Q: The target is a MaoC family dehydratase from Cellvibrionales, possibly a single domain of it: MNEVAFDDLQILRSYVSEEFGDWSNEYEITQEMIDSFADLTTDKQWIHIDKERAKDGPFGTTIAHGFLVLSMMPAVRPPANFVVVGHKAVANFGSKGMRFLDPLPADSRIYARNRLQDVEQHRRGTLLTQEVAIHRVGSEKPTLLYQLQLLYLA

The starting minibinder is: GPDLEIKIYLSESLVEKMKKYLENEAKKLGVNAKVDVKPDEDADWDDMMFLNILQRLSKVSGKKIDLYN

Computed backbone of the complex, before any changes:
């Protein structure tokens, strides 16, 4: 694993790619998780929790909340080809944006892949933008895209 | 013309099921709806867009659609 100093913008930018890397581990998004998330968020729409009605619905099954799938991003961690060093802390800075693209049927397995999309000098350190694509296993179209921003603080 | 026009872009695998579902719901509610669902692999999916379509059907029909259990 190559170590790259957080303030070495030239080397960091050499990892910027239009190509996604390797797939993460798989993770199952169960109906039980969906039901718990519905209770937690109070989003109890029939498309998520009513199995009998969903059989006759537009997807043939219940589907996960989009925000549940996003929240499970830490459970699907693509392999890294470098590690950033020399920083004092990393902040979850935010996002450049995201898109929900396909519904995820209940009890599906997901995996993710990412690419380093951008490296910016920031007043407080270095800002990396990672585009994360979460897919249903076997699907070419992602269920969501998220542009994760991590600020590596000096 | 129709009481309601619905135009949706979805992944190809979802197009037929969504079209049939919305046509059947409109029929159940007595709504003359023109439902046009087209494939687009770059299309977004959003649960709120689907909810809004059901709410429009409810409003045009004057009948309530239960969105929650």
């Amino acid at each position: 694993m190559n170590e790259v100093a957080f303030d070495d913008l030239q080397i960091l930018r050499s990892y910027v790619s239009e190509e996604f890397g390797d797939w993460s581990n798989e993770y199952e998004i169960t109906q039980e998780m969906i039901d718990s998330f519905a209770d937690l968020t109070t989003d109890k729409q029939w498309i998520h929790i009513d199995k009998e009605r969903a059989k006759d619905g537009p997807f043939g099954t219940t589907i996960a909340h989009g925000f549940l799938v996003l929240s499970m991003m830490p459970a699907v961690r693509p392999p890294a080809n470098f590690v950033v060093v020399g920083h004092k802390a990393v902040a979850n800075f935010g996002s450049k944006g995201m898109r929900f693209l396909d519904p995820l049927p209940a009890d599906s397995r997901i995996y993710a892949r990412n690419r380093l999309q951008d490296v910016e000098q920031h007043r407080r350190g270095t800002l990396l933008t990672q585009e994360v694509a979460i897919h249903r296993v076997g699907s070419e179209k992602p269920t969501l895209l998220y542009q994760l921003q991590l600020l590596y603080l000096a | 013309g129709p009481d309601l026009e619905i135009k949706i872009y979805l992944s190809e695998s979802l197009v037929e099921k969504m079209k049939k579902y919305l046509e059947n719901e409109a029929k159940k509610l007595g709504v003359n709806a023109k439902v046009d669902v087209k494939p687009d692999e770059d299309a977004d999916w959003d649960d709120m867009m689907f909810l809004n379509i059901l709410q429009r059907l409810s409003k045009v029909s004057g009948k309530k659609i239960d969105l929650y259990n």

A: Every structure and outcome here is a model's prediction, not a laboratory measurement.

Q: The first round makes L14M, K17E, Y21H and D42H. Binder Leu14 touches target Pro103, Lys17 touches Pro58, Tyr21 lies against Trp46, Gly57 and Pro58, and Asp42's backbone hydrogen-bonds to Arg99. What happens?

A: Predicted binding is weaker, so the start remains the working design. Met14 adds target Phe59 and His42 keeps the backbone bond, but Glu17 only grazes Pro58 and His21 misses Trp46. The smaller ring may cover this patch less well.

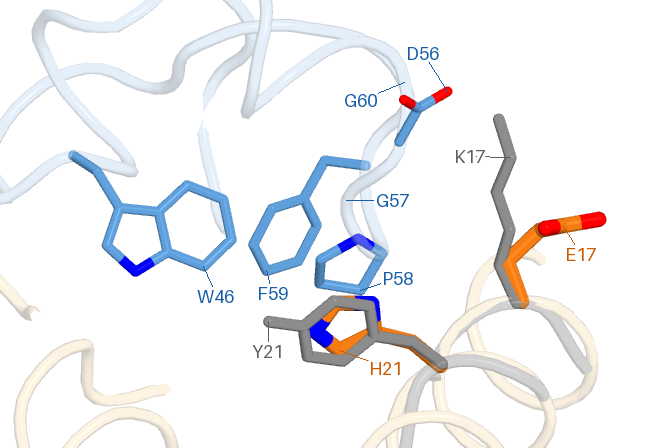
Y21H and K17E near target Trp46 and Pro58, with old side chains gray, new ones orange and target residues blue. Throughout, dashed lines are the polar contacts of just the one model drawn; only those that persist from model to model count as bonds in the text.

Q: What about K17P alone, replacing the first-helix lysine that rests on target Pro58?

A: It is expected to enhance affinity and is kept. Pro17 hardly reaches the target, so the contacts don't explain the gain.

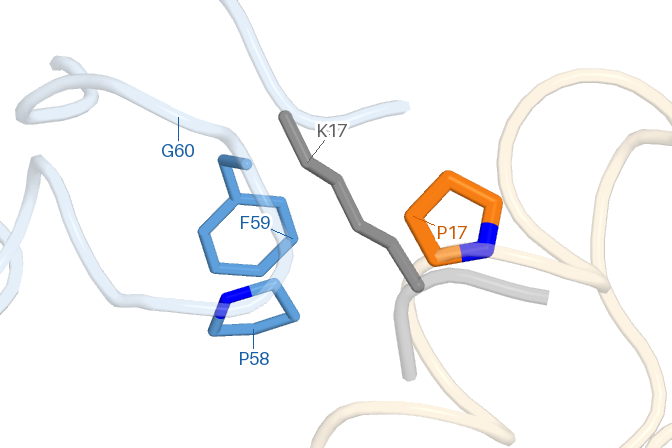
K17P beside target Pro58 and Phe59.

Q: Next come W45Y and D66S, both in loops. Binder Trp45 touches target Phe59 and Leu101 through Pro103, with a backbone bond to Phe100; Asp66's backbone bonds to Arg53.

A: Predicted binding is stronger, and both carry forward. Tyr45 reaches target Ile63 and adds a backbone bond to Leu101, while Ser66 keeps the Arg53 bond. The smaller ring may seat better, though the substitutions aren't tested separately.

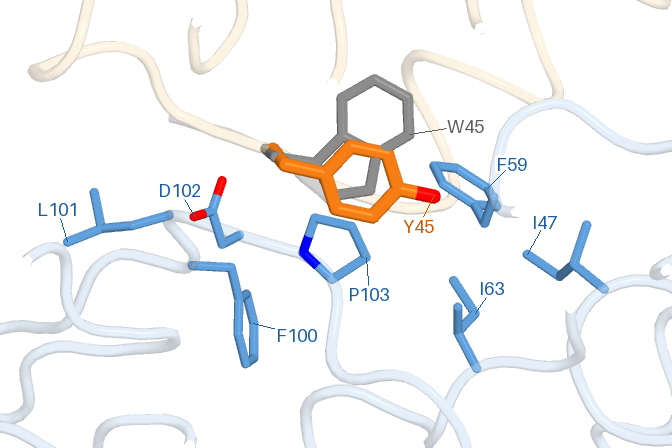
W45Y among target Phe59, Ile63, Phe100 and Pro103.

Q: And M18I with I65L? Binder Met18 sits against target Pro58 and Phe59, and Ile65 brushes Arg53.

A: The pair is expected to hurt greatly. Ile18 keeps both partners, but Leu65 has none. Binder Tyr45 loses its bond to target Leu101, and binder Phe50 and Leu54 leave target Trp46, suggesting that the changed shapes disturb neighboring packing.

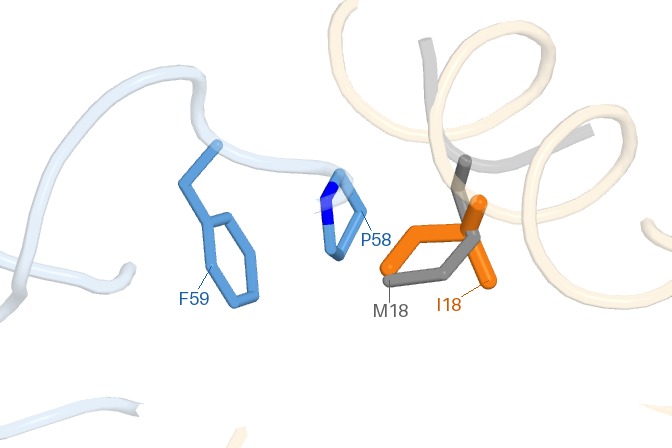
M18I against target Pro58 and Phe59.

Q: How do D40L and D42E fare? Binder Asp40 skims target Lys141, and Asp42's backbone bonds to Arg99.

A: The design is far less likely to bind, by the model, and docks differently. Leu40 meets target Asp102 and Lys141, but Glu42 has no lasting contact. This loop may help set the binder's orientation.

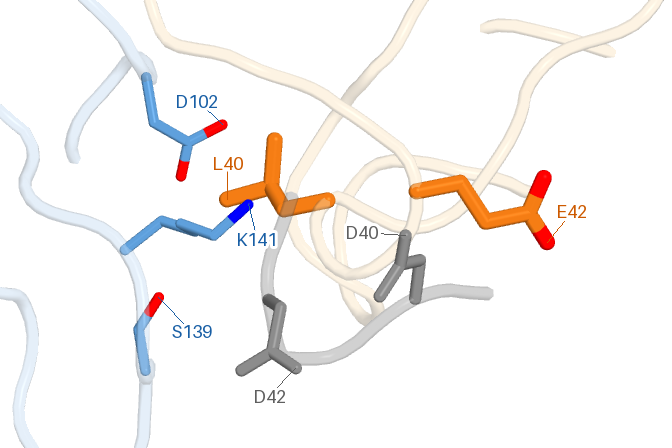
D40L and D42E near target Asp102 and Lys141, with the old binder laid onto the new pose.

Q: Now S11G, L14I, Y45H and L51E. Binder Ser11 hydrogen-bonds to target Asp102 and Lys141, Leu14 touches Pro103, Tyr45 lies among Phe59, Ile63 and Pro103, and Leu51 touches Gln45 and Ile47.

A: Predicted binding is much weaker. Ile14 adds target Phe59, but Gly11 loses the hydrogen bonds, His45 loses Ile63 and the Leu101 bond, and Glu51 disengages. Several losses could contribute.

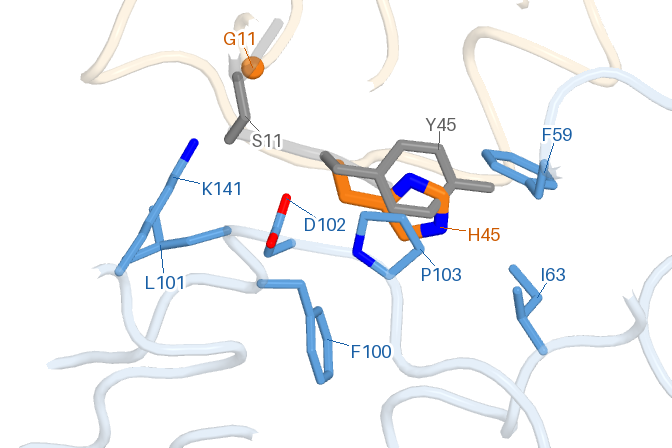
Y45H and S11G near target Phe59, Asp102 and Lys141.

Q: What of L51F and L54I in the binder's second helix? Leu51 meets target Gln45 and Ile47, and Leu54 meets Trp46.

A: They are expected to reduce affinity. Neither new side chain holds a target contact, and binder Asp47 sits close to target Asp43. Nonpolar character alone seems insufficient without a suitable shape.

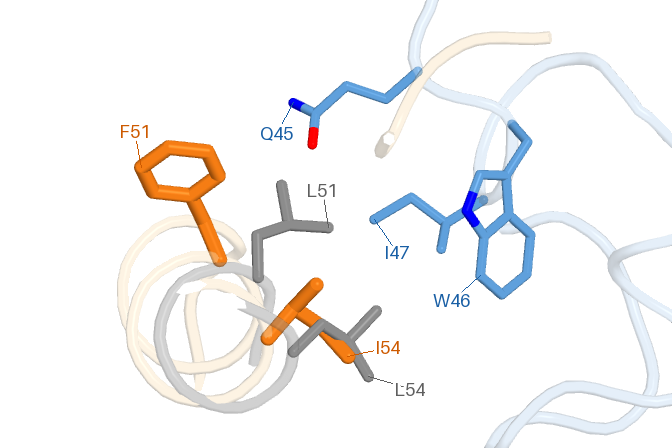
L51F and L54I near target Gln45, Trp46 and Ile47.

Q: Suppose S11A joins I65F. Binder Ser11 bonds to target Asp102 and Lys141, while Ile65 just reaches Arg53.

A: Predicted binding is far weaker. Alanine has no hydroxyl for those bonds, a plausible cost, but Phe65 also makes no contact and binder Leu54 leaves target Trp46.

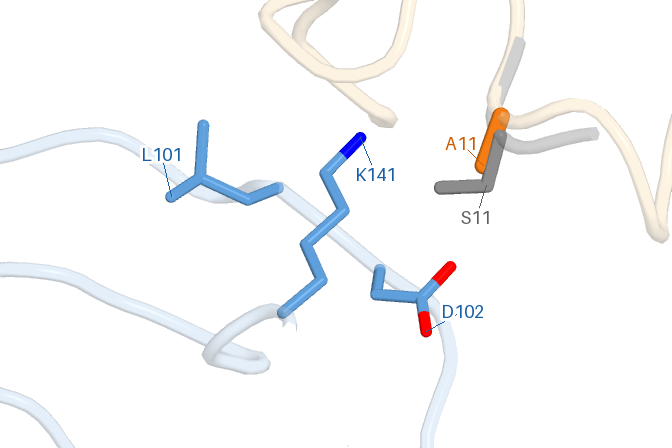
S11A near target Asp102 and Lys141.

Q: Then D44N and Y45L? Binder Asp44 forms a salt bridge with target Arg99, and Tyr45 touches Phe59, Ile63, Asp102 and Pro103.

A: These are expected to hurt badly. Asn44 hydrogen-bonds to target Arg99, and binder Asp42 takes over the salt bridge. Leu45 keeps the backbone bonds but misses target Ile63 and Asp102, so it may underfill the site.

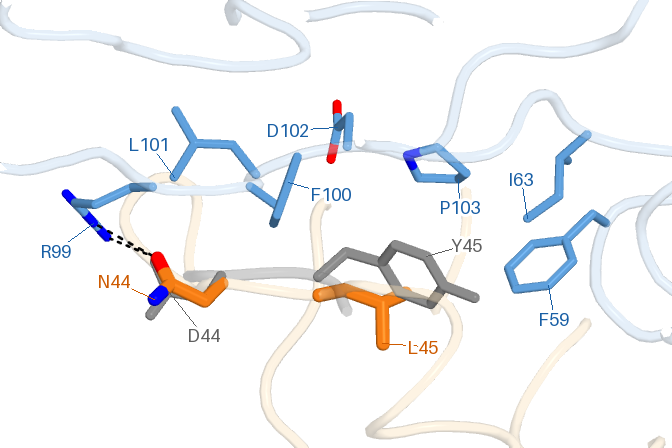
Y45L and D44N near target Phe59, Ile63 and Arg99.

Q: The next round pairs D44S with L51E, replacing the binder's salt bridge to target Arg99 and its leucine against Gln45 and Ile47.

A: The design is more likely to bind, by the model, and becomes the working design. Ser44 hydrogen-bonds to target Arg99 while binder Asp42 supplies the salt bridge, and Ser66's backbone switches from target Arg53 to Trp46. Glu51 makes no lasting contact, so that leucine appears dispensable. Either substitution could account for the gain.

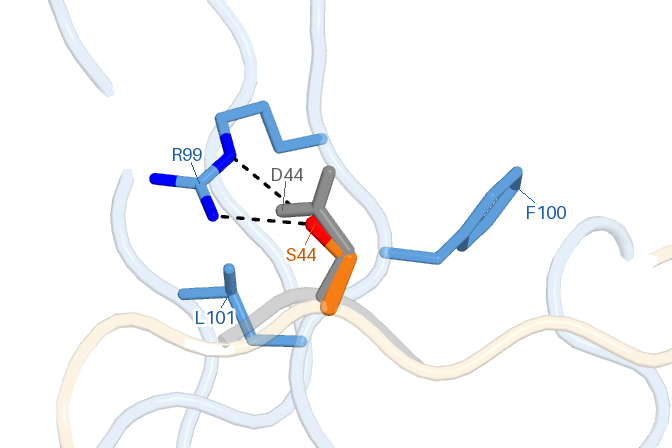
D44S beside target Arg99 and Phe100.

Q: What about N52S and V60A, at second-helix positions with no persistent target contact?

A: Predicted binding is essentially unchanged, and neither is kept. The new residues also stay clear of the target.

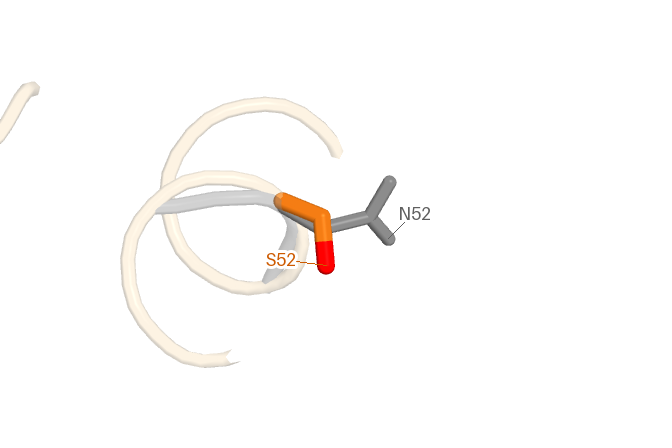
N52S, with no target residue close enough to draw.

Q: How about S11M and S44L? Binder Ser11 hydrogen-bonds to target Asp102 and Lys141, and Ser44 to Arg99.

A: They are expected to reduce affinity sharply. Met11 leans on target Asp102 and Leu44 on Arg99 and Leu101, but the serines' bonds vanish, as do binder Asp42's links to Arg99. Nonpolar packing seems a poor replacement beside these charged groups.

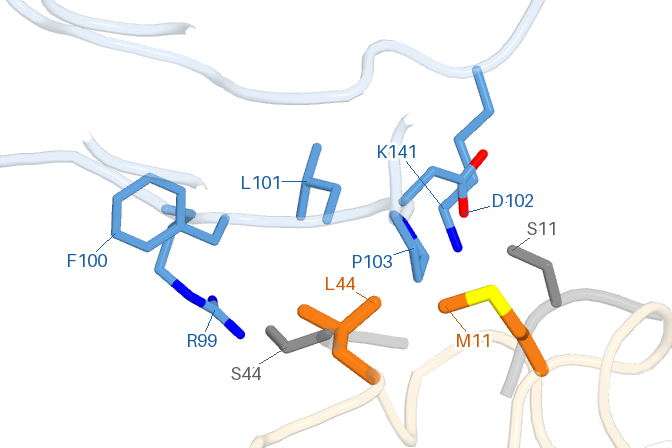
S11M and S44L near target Arg99, Asp102 and Lys141.

Q: Consider E25L, K34L, E41S and M48A. Of these binder residues, only Glu41 engages the target, through a backbone bond to Lys141.

A: Together they are expected to help, and all are kept. Ser41 retains that bond, and the others remain off the interface. Binder Ser44 gains a bond to target Phe100's backbone, while binder Asn69 trades its bonds to target Asp50 and Arg53 for a backbone bond to Arg53. The benefit may be indirect.

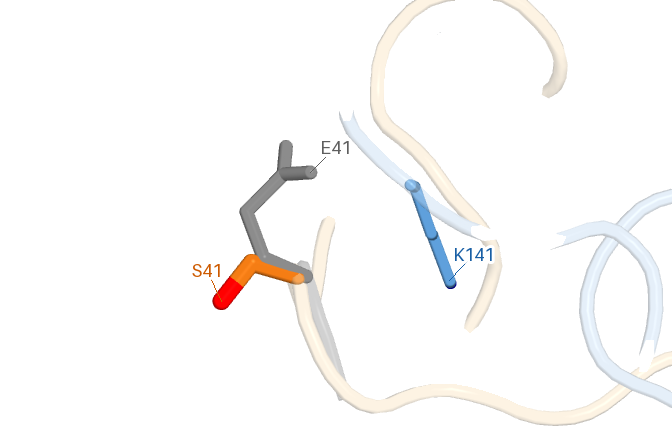
E41S beside target Lys141.

Q: And D47E with Y68M? Binder Asp47 touches target Ile47 and hydrogen-bonds to His48, near the like-charged Asp43. Tyr68 rests on target Gln45.

A: Predicted binding is much weaker. Met68 still meets target Gln45, and Glu47 keeps the His48 bond but leaves Ile47. Binder Ser44 also loses target Phe100. Glutamate may be too long here, though Met68 could share responsibility.

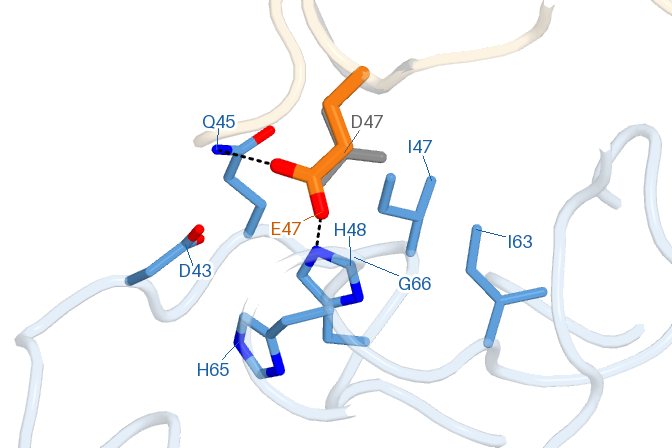
D47E near target Asp43, Ile47 and His48.

Q: What follows from Y45R and F50M? Binder Tyr45 contacts target Phe59, Ile63 and Pro103, and Phe50 contacts Ile47, Pro58 and Phe59.

A: The model makes binding far less likely. Arg45 keeps its backbone bonds but packs only against target Pro103, and Met50 only against Pro58. Flexible chains probably cover this hydrophobic surface less well than the rings.

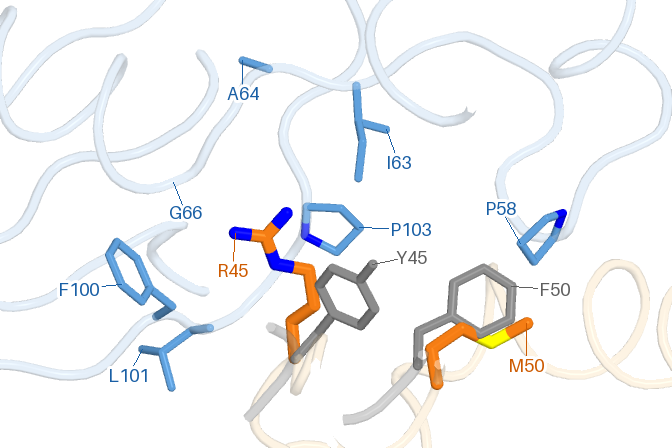
Y45R and F50M near target Pro58, Ile63 and Pro103.

Q: What does D47T do alone, replacing the binder aspartate that touches target Ile47, bonds to His48 and lies near Asp43?

A: It is expected to hurt greatly. Thr47 removes the charge conflict and keeps target Ile47, but loses the His48 bond; binder Ser44 and Phe50 also lose target Phe100 and Phe59, respectively. Alongside the glutamate result, this suggests that both aspartate's carboxylate and its length matter.

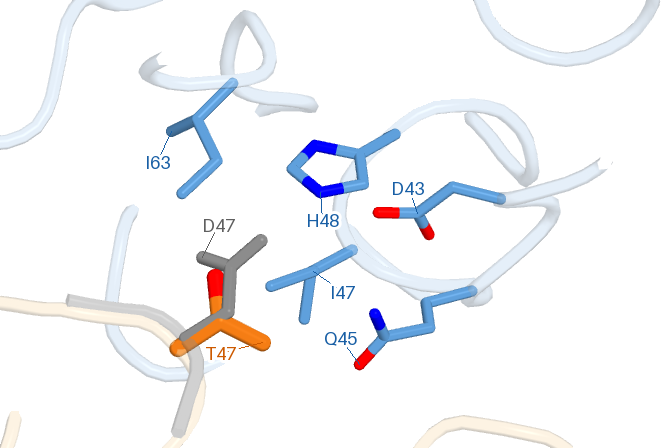
D47T near target Asp43, Ile47 and His48.

Q: Now L14F and F50Y. Binder Leu14 lies against target Phe59 and Pro103, and Phe50 against Ile47, Pro58 and Phe59.

A: Predicted binding is far weaker. Phe14 adds target Asp102, and Tyr50 exchanges Phe59 for Trp46. Binder Tyr21 loses target Trp46, and the bonds from binder Ser44 to target Phe100 and binder Tyr45 to target Leu101 disappear. Added bulk may crowd the interface.

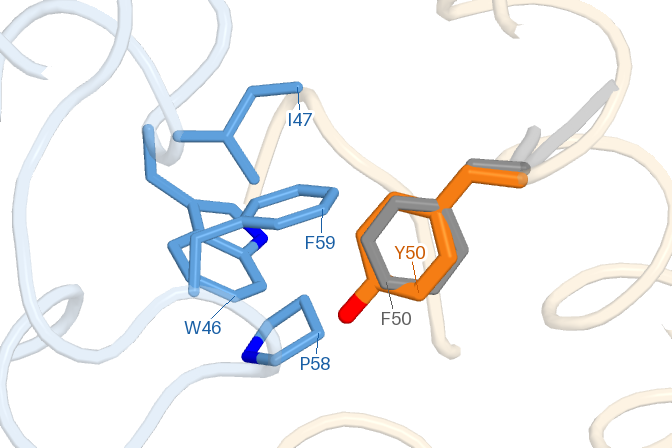
F50Y near target Trp46, Ile47, Pro58 and Phe59.

Q: And L14R with L67F? Binder Leu14 touches target Phe59 and Pro103; Leu67 lies along Gln45, Trp46 and Ile47, with a backbone bond to Trp46.

A: A large reduction in affinity is expected, and the binder shifts. Arg14 bonds to target Pro103's backbone but leaves Phe59, while Phe67 touches Ile47 and Phe59 without the Trp46 bond. Binder Ser11 loses its hydrogen bonds too. Both sites may suit leucine's compact shape better.

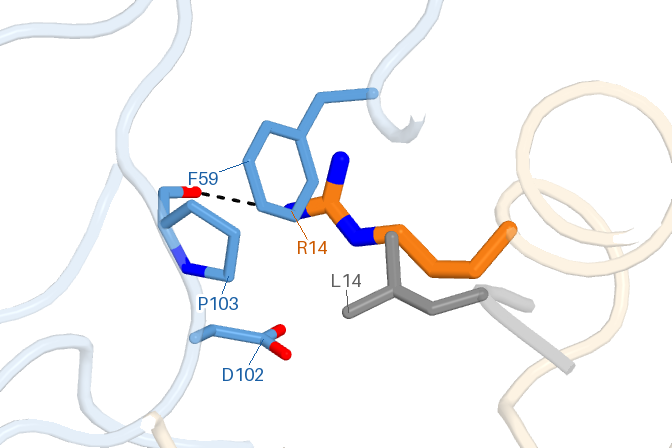
L14R near target Phe59 and Pro103.

Q: Which design is best overall?

A: The working design carrying K17P, E25L, K34L, E41S, D44S, W45Y, M48A, L51E and D66S. Its predicted binding is far stronger than the start's, with a confidently modelled interface: GPDLEIKIYLSESLVEPMKKYLENLAKKLGVNALVDVKPDSDASYDDAMFENILQRLSKVSGKKISLYN

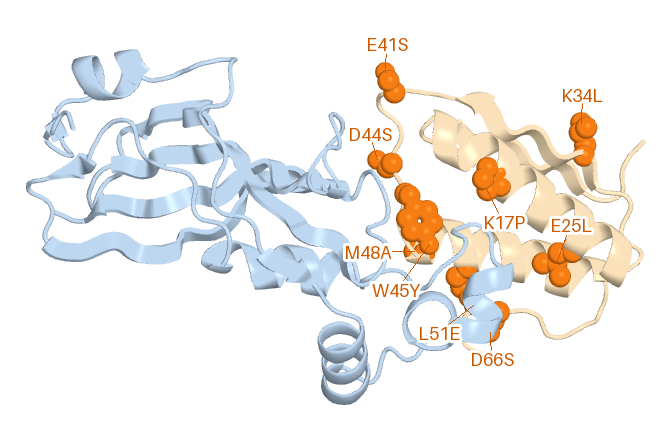
The final complex, with the target pale blue, the binder pale orange and side chains that differ from the start as orange spheres.

Q: What does this target want from a binder?

A: The predictions favor well-fitted hydrophobic side chains over target Trp46, Ile47, Pro58, Phe59, Ile63 and Pro103. The binder supplies aromatic Tyr21, Tyr45 and Phe50 alongside Leu14, Met18 and Leu67. Backbone bonds from binder Tyr45 to target Phe100 and Leu101, and from binder Leu67 to target Trp46, accompany that packing.

Around it, they favor short polar residues: binder Ser11 for target Asp102 and Lys141, binder Asp42 and Ser44 for target Arg99, and binder Asp47 for target His48.

They disfavor nonpolar replacements for those serines, losing the aromatic rings at binder positions 45 and 50, extra bulk at 14 and 67, and replacing Asp47 despite its like-charged neighbor. Most of these preferences come from combined substitutions, so the evidence for Asp47 is the most direct.